Researcher: How does a binder cover a patch of aromatic and aliphatic side chains while accommodating the many acidic residues around it? That is the problem posed by this site on a CdiI immunity protein domain-containing protein from Gammaproteobacteria.

The target sequence is MSRESELRDEFPILAYLLECWYYQGIWTEFKNDEEIWEKAFESAESHGLLAAFNESSTMLGRSETEIHEFIQLFSEANLNADVSYSKEWLYKLYHWLKSRCSGKVL

The starting minibinder, 73 residues long, is GLTEEERRIIEKSPNPNKALEAISLNLPFTREDKEEFFRELMAAVESGKYASSTEAPRDVLARVVERKRREQQ

Predicted structure:
């Protein structure tokens, strides 16, 4: 099993978010990450949002290098970022998901 | 419906994401198709129906491909 396959099996929502929504040319369509996330998760409800949040929380426990590797593997957009940018992106996503989850009953 | 090759890729792949890549070569997915796939994946996760992280993507991918094939007919 490849590194990519292992990561996709462990973090499928994050991998598909990057693969489906972070494509070449994305910034001609969206102003910022939050606009992308609003659209990507617009039909998600409590269980789906919690699953995404748990993936982000688990990934944040990994090293900055591992987070960077993950984003580079799955993003089709050239995020063209150093290691600290990748962790910042994930941290923003984690908090965005957390705020969405706080208003939902499990 | 699905071609035999597409069905085999989806069913036999231990990684449904490899299946998506291979199917894109045989049946091009647009940006809108990928967005629809992601939304349907989230709905499948929300349902709680699937026991493992790999089952939902396979089922959703098969449905999206089948729908796209029908739209081309």
């Amino acid at each position: 099993m490849s590194r990519e396959s292992e990561l996709r099996d462990e973090f499928p929502i994050l991998a598909y978010l990057l693969e489906c929504w972070y494509y070449q040319g994305i910034w001609t369509e969206f102003k910022n990450d939050e606009e992308i996330w609003e659209k990507a998760f617009e039909s998600a409800e409590s269980h789906g949002l919690l699953a995404a949040f748990n993936e982000s929380s688990t990934m944040l426990g990994r090293s900055e290098t591992e987070i960077h590797e993950f984003i580079q593997l799955f993003s089709e957009a050239n995020l063209n970022a150093d290691v600290s940018y990748s962790k910042e992106w994930l941290y923003k996503l984690y908090h965005w998901l957390k705020s969405r989850c706080s208003g939902k009953v499990l | 419906g699905l071609t035999e090759e597409e069905r085999r890729i989806i069913e036999k792949s231990p990684n449904p994401n490899k299946a998506l890549e291979a199917i894109s070569l045989n049946l091009p997915f647009t940006r809108e198709d990928k967005e629809e796939f992601f939304r349907e994946l989230m709905a499948a996760v929300e349902s709680g129906k699937y026991a493992s992280s790999t089952e939902a993507p396979r089922d959703v991918l098969a449905r999206v491909v089948e729908r796209k094939r029908r739209e081309q007919q």

Modeller: All structures and effects on binding here are computed, judged from predicted interfaces rather than measured. Each mutant is made from the running best binder and compared with it.

Researcher: What happens with asparagine 17 to leucine in the binder's loop, plus arginine 31 to glutamate and lysine 34 to arginine in helix 3?

Modeller: Predicted affinity decreases sharply, and no reliable binding arrangement emerges. Binder Asn17 has no stable contact to lose, but Lys34 rests against target Cys20, and binder Arg31 forms a salt bridge with target Glu29. Reversing that charge could cause repulsion, though its effect is not isolated.

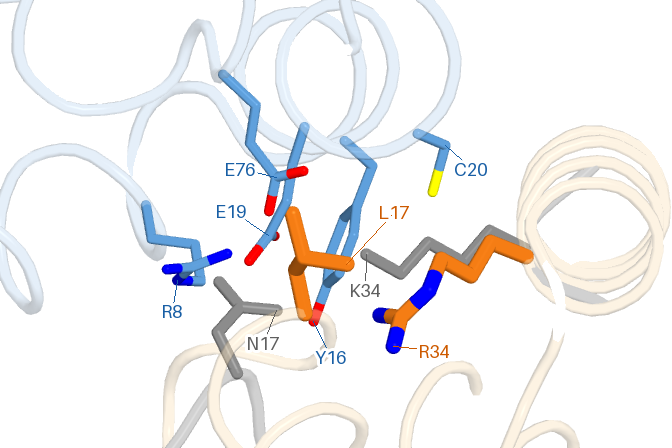
Asparagine 17 to leucine and lysine 34 to arginine are overlaid on the earlier pose, with old side chains gray, new ones orange, and target residues including Glu19 and Cys20 blue. Here and below, any dashes link polar atoms that lie close in one sampled model; some don't hold up in repeat predictions, and the text doesn't count them.

Researcher: And proline 57 to alanine, in helix 4?

Modeller: The modelled interface improves, making this the running best. Both residues lie against target Tyr16, while binder Ser53 gains contact with target Pro12. Alanine restores the backbone hydrogen-bond donor that proline lacks, so it may let the helix settle better.

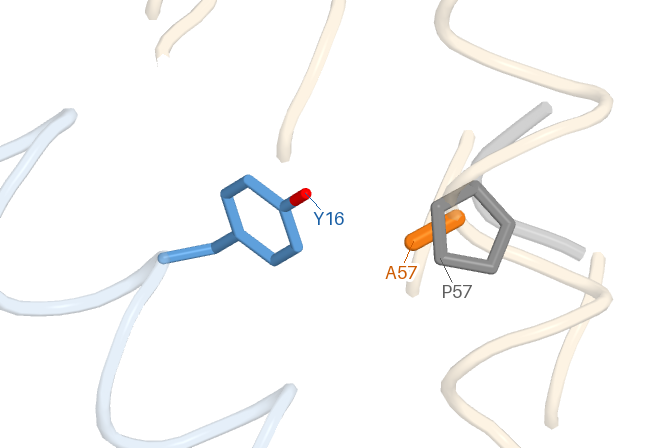
Proline 57 to alanine is shown beside target Tyr16.

Researcher: What about arginine 31 to glutamate, phenylalanine 37 to leucine in helix 3, and alanine 57 to glycine?

Modeller: Predicted affinity is essentially unchanged, so the running best stays. The binder shifts, its Glu31 sits near the like-charged target Glu29, and positions 37 and 57 largely let go of target Tyr16. New loop contacts with target Glu19 and Cys20 may compensate. The salt bridge appears dispensable, at least in this pose.

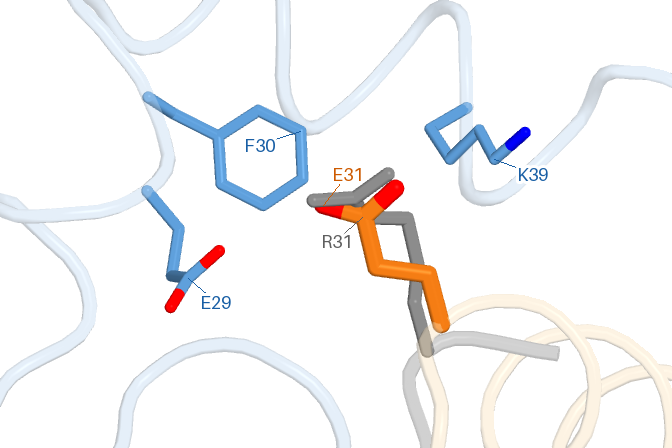
Arginine 31 to glutamate appears near target Glu29, with the old binder overlaid on the new pose.

Researcher: How does serine 53 to leucine, in helix 4, fare?

Modeller: Predicted affinity decreases. Leucine keeps serine's contact with target Pro12 and also reaches Ile13, but the binder's loop rearranges, losing hydrogen bonds to target Tyr16 and Glu19. Extra bulk here seems to cost more elsewhere than it gains locally.

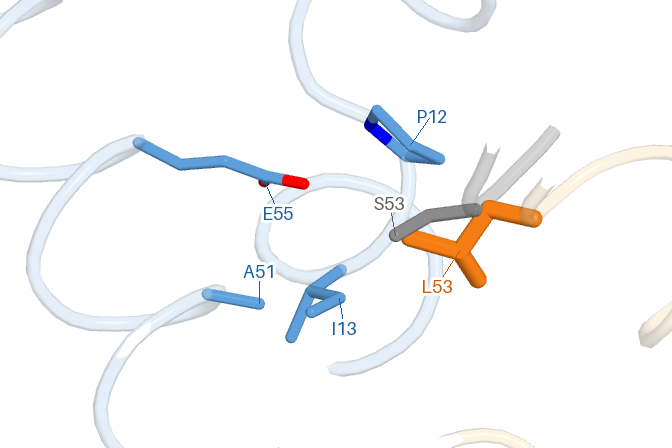
Serine 53 to leucine is shown with target Pro12 and Ile13.

Researcher: Within helix 3, what of phenylalanine 37 to isoleucine, arginine 39 to alanine and methionine 42 to valine?

Modeller: The modelled interface deteriorates severely. Binder Ile37 loses the ring's contacts with target Tyr16 and Cys20, and binder Val42 keeps target Gly48 but misses Ile13 and Phe41. Binder position 39 only grazes the target either way. The shorter, branched side chains probably lack the reach for this hydrophobic surface.

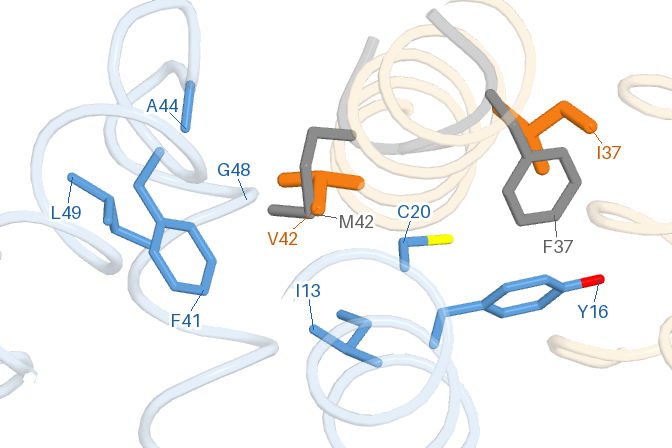
Methionine 42 to valine and phenylalanine 37 to isoleucine appear with target Ile13, Tyr16, Cys20 and Phe41.

Researcher: Take proline 16 to aspartate and lysine 18 to arginine in the loop, with threonine 54 to serine in helix 4.

Modeller: Predicted affinity increases, and all three carry forward. Binder Thr54 hydrogen-bonds to the backbone of target Asp9; serine, in a shifted pose, both bonds to that residue and nestles against it. Binder Asp16 trades proline's contact with target Tyr16 for a backbone hydrogen bond to target Arg8, which binder Arg18 merely brushes. No single mutation can take the credit.

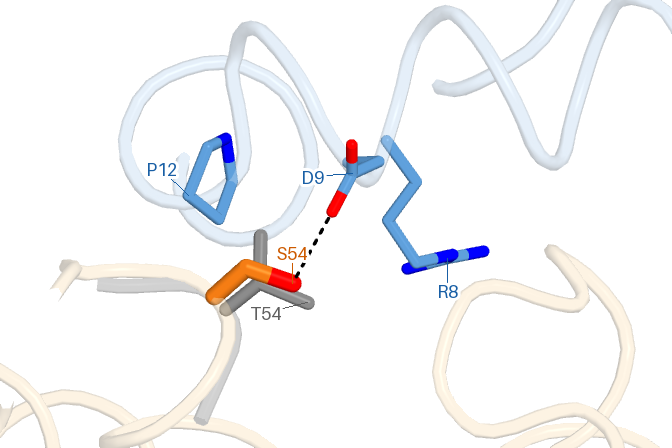
Threonine 54 to serine is shown near target Arg8, Asp9 and Pro12.

Researcher: What follows from arginine 31 to asparagine, glutamate 46 to lysine in helix 3, and alanine 57 to threonine?

Modeller: A large decrease in predicted affinity, with no dependable pose. In the running best, binder Glu46 hydrogen-bonds to the backbone of target His47 and Gly48, and lysine's side chain cannot accept such bonds. Removing the salt bridge or crowding target Tyr16 with threonine could also contribute.

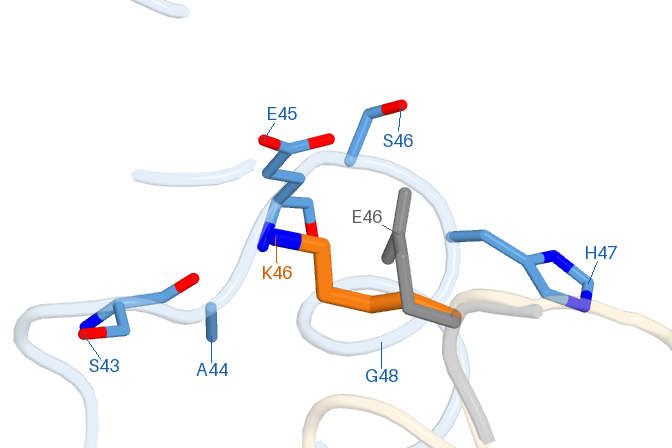
Glutamate 46 to lysine is overlaid on the earlier pose near target Glu45, His47 and Gly48.

Researcher: And alanine 22 to isoleucine in helix 2, serine 54 to aspartate and alanine 57 to glutamate?

Modeller: The modelled interface deteriorates greatly. Binder position 22 makes no lasting contact in either form. Binder Asp54 loses serine's hydrogen bond to target Asp9, and both new carboxylates sit near that acid. Repulsion plausibly outweighs the new bond from binder Glu57 to target Tyr16.

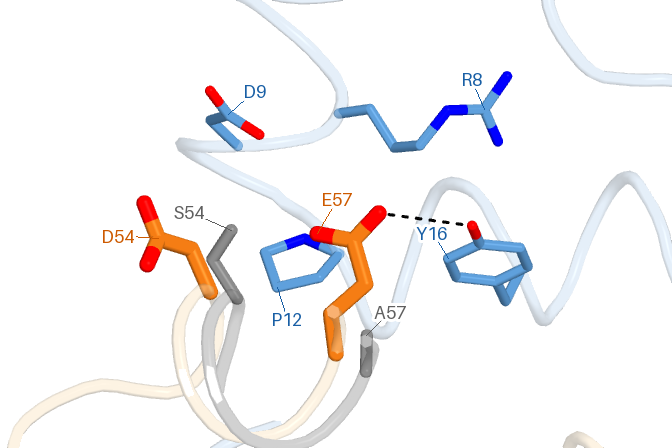
Alanine 57 to glutamate and serine 54 to aspartate appear with target Arg8, Asp9 and Tyr16.

Researcher: How about arginine 31 to phenylalanine, methionine 42 to arginine and serine 53 to methionine?

Modeller: Predicted affinity decreases steeply, and the binder cannot be placed with confidence. Its Met42 normally lies against target Ile13, Phe41 and Gly48, where burying a charge would probably be costly. The mutant also removes the salt bridge and enlarges binder position 53, so the cause remains uncertain.

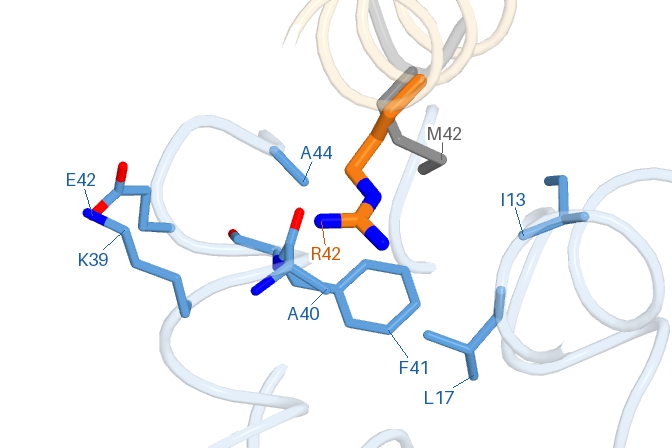
Methionine 42 to arginine is overlaid on the earlier pose near target Ile13 and Phe41.

Researcher: What about aspartate 16 back to proline, phenylalanine 38 to tryptophan in helix 3, and arginine 58 to lysine in helix 4?

Modeller: The modelled interface improves, and this becomes the running best. Like phenylalanine, binder Trp38 sits among target Ile13, Tyr16, Leu17, Cys20, Trp21, Ala40 and Phe41, but its indole adds a hydrogen bond to the Ala40 backbone. Binder Pro16 exchanges the bond to target Arg8 for contact with Tyr16 and Glu19, and its loop neighbours gain hydrogen bonds to both. Binder position 58 stays unengaged. Pocket and loop may both contribute.

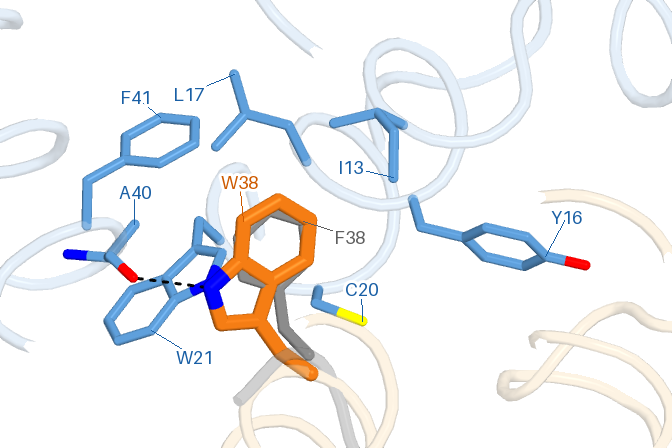
Phenylalanine 38 to tryptophan is shown among target Leu17, Trp21, Ala40 and Phe41.

Researcher: Consider proline 14 to threonine in the loop, tryptophan 38 to phenylalanine and serine 53 to threonine.

Modeller: Predicted affinity decreases greatly. Binder Pro14 rests on target Arg8 and bonds through its backbone to target Tyr16, whereas threonine hardly reaches either. Binder positions 38 and 53 keep their neighbours, but the bond to target Ala40 disappears. Since phenylalanine serves in earlier running bests, the loop disruption probably matters too.

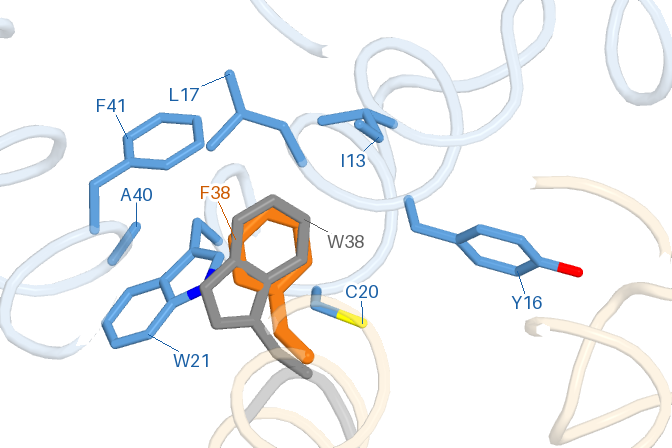
Tryptophan 38 to phenylalanine appears with target Tyr16, Trp21 and Ala40.

Researcher: And glutamate 35 to isoleucine, tryptophan 38 to histidine and methionine 42 to isoleucine, all in helix 3?

Modeller: The modelled interface deteriorates sharply. Binder His38 hydrogen-bonds to target Trp21 but loses Ile13, Leu17, Ala40 and Phe41, suggesting that a smaller, more polar ring underfills the pocket. Binder position 35 still touches target Trp21, while binder Ile42 keeps target Phe41 and swaps Gly48 for Ala44.

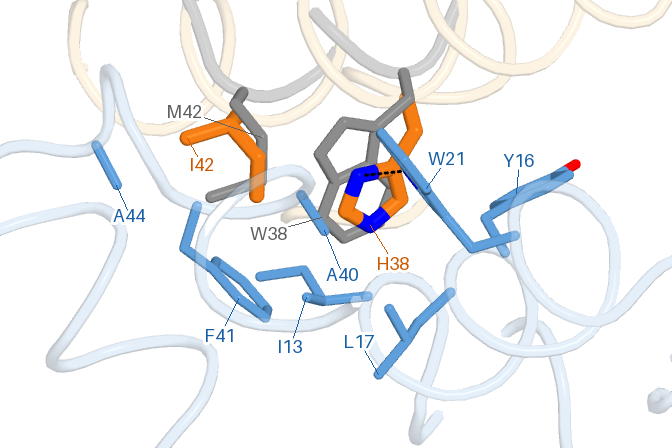
Tryptophan 38 to histidine and methionine 42 to isoleucine appear with target Trp21, Phe41 and Ala44.

Researcher: What do proline 16 to alanine, leucine 41 to isoleucine in helix 3, and methionine 42 to asparagine do?

Modeller: Predicted affinity decreases by a wide margin, leaving no trustworthy pose to inspect. Binder Pro16 and Leu41 ordinarily touch target Tyr16, and binder Met42 covers target Phe41. A looser loop, altered branching and a polar amide on a hydrophobic surface are all possible causes.

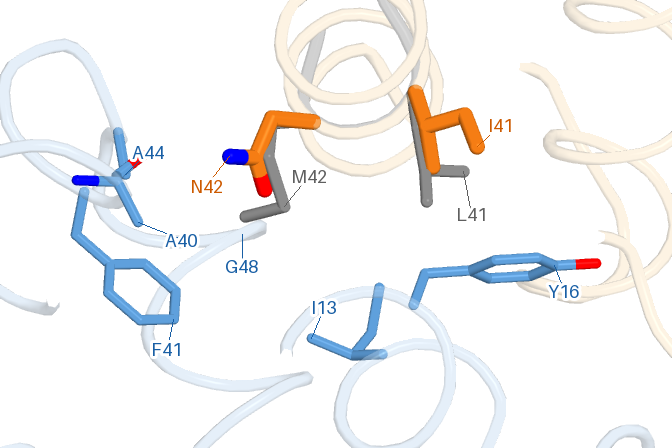
Methionine 42 to asparagine and leucine 41 to isoleucine are overlaid on the earlier pose near target Tyr16 and Phe41.

Researcher: Suppose the mutations are proline 16 to leucine, leucine 41 to alanine and glutamate 46 to aspartate.

Modeller: The modelled interface deteriorates. Binder positions 16 and 41 both lose target Tyr16, and the shorter binder Asp46 bonds to the backbone of target Glu45 and Gly48 instead of His47 and Gly48. New salt bridges to target Glu76 and Asp9 apparently fail to make up for the losses.

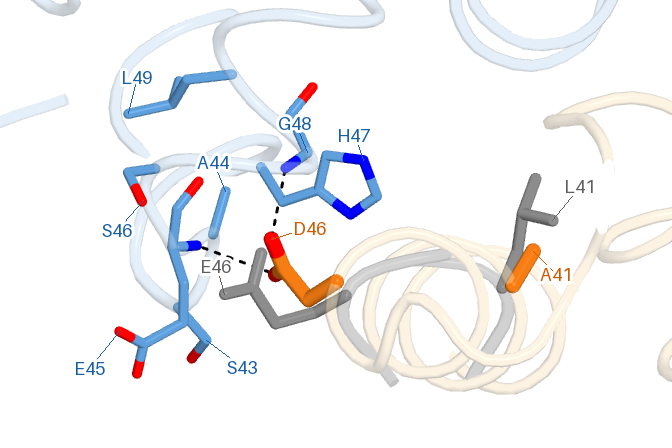
Glutamate 46 to aspartate and leucine 41 to alanine are shown with target Glu45, His47 and Gly48.

Researcher: What about proline 16 to valine, glutamate 35 to glutamine and serine 54 to lysine?

Modeller: Predicted affinity decreases. Binder Val16 bonds through its backbone to target Glu19 but leaves Tyr16, while binder Gln35 retains target Trp21. Binder Lys54 touches target Asp9 without serine's hydrogen bond, so an opposite charge does not guarantee a salt bridge.

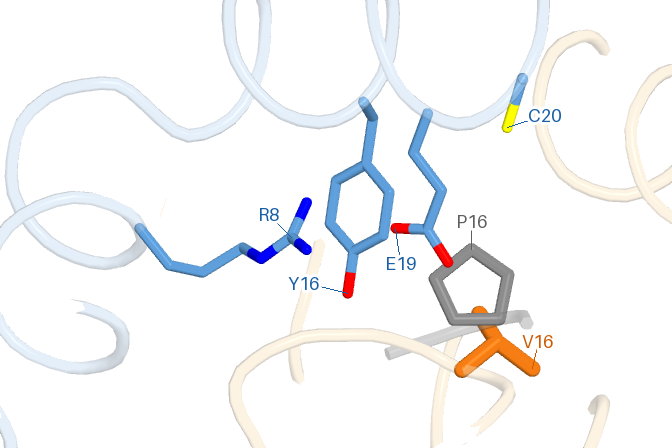
Proline 16 to valine appears near target Tyr16 and Glu19.

Researcher: And asparagine 15 to threonine in the loop, proline 16 to leucine and glutamate 46 to isoleucine?

Modeller: Here the modelled interface deteriorates severely. Binder Ile46 still meets target Glu45 and His47 but cannot make glutamate's hydrogen bonds. Binder Leu16 keeps target Tyr16 and Glu19, yet binder Thr15 loses target Arg8, and binder Pro14 and Asn17 lose their hydrogen bonds. Losses in both regions probably add up.

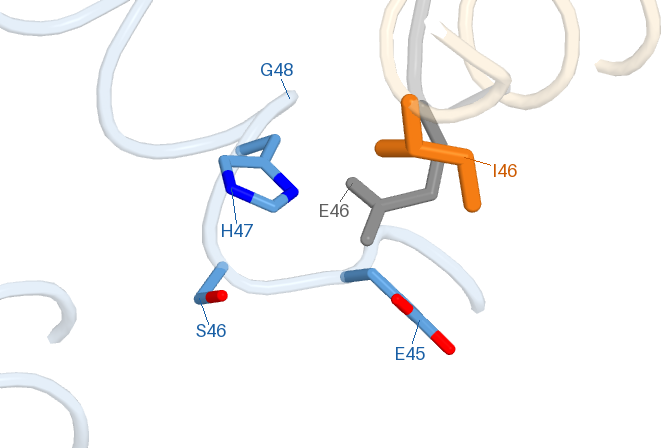
Glutamate 46 to isoleucine is shown beside target Glu45, His47 and Gly48.

Researcher: How do lysine 34 to glutamate, phenylalanine 37 to methionine and alanine 57 to proline fare?

Modeller: Predicted affinity decreases sharply. Binder Glu34 still touches target Cys20, which binder Met37 loses. Binder Pro57 adds target Arg8 and Pro12, but the pose shifts and the loop loses contacts with target Tyr16. That fits the earlier preference for alanine, although proline is not isolated here.

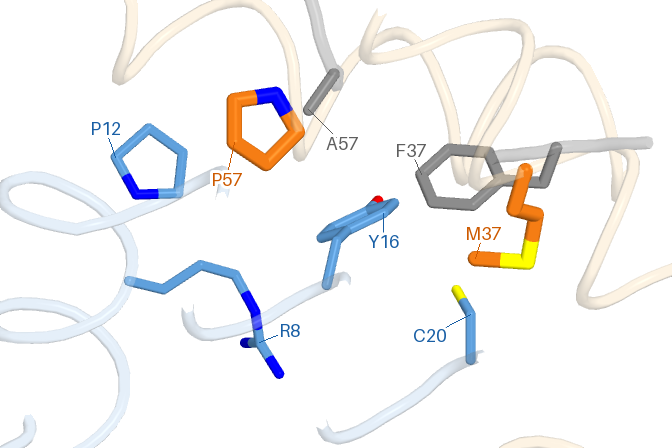
Alanine 57 to proline and phenylalanine 37 to methionine appear with target Pro12, Tyr16 and Cys20.

Researcher: Which design comes out best overall?

Modeller: The one carrying lysine 18 to arginine, phenylalanine 38 to tryptophan, threonine 54 to serine, proline 57 to alanine and arginine 58 to lysine. Predicted affinity increases greatly over the start, and the interface is confidently modelled.

Its sequence is GLTEEERRIIEKSPNPNRALEAISLNLPFTREDKEEFWRELMAAVESGKYASSSEAAKDVLARVVERKRREQQ

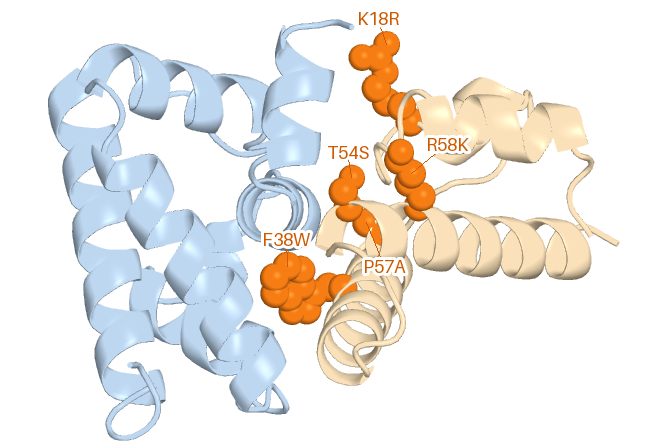
The final complex shows the target in pale blue and the binder in pale orange, with side chains that differ from the start as orange spheres.

Researcher: So what does this target want from a binder?

Modeller: The predictions favor a hydrophobic centre on binder helix 3: tryptophan at 38 to fill the pocket and bond to target Ala40, flanked by Phe37, Leu41 and the long, flexible Met42. Around it, they favor binder Glu46 for the backbone of target His47 and Gly48, a small hydroxyl at binder 54 for target Asp9, and binder loop prolines at 14 and 16 beside target Tyr16.

Only the binder's preferences for alanine over proline at 57 and serine over leucine at 53 rest on single mutations; the rest are inferred from combinations. With that caution, the predictions favor avoiding a small polar ring at 38, branched, polar or charged replacements at 42, loss of the carboxylate at 46, and acids facing target Asp9.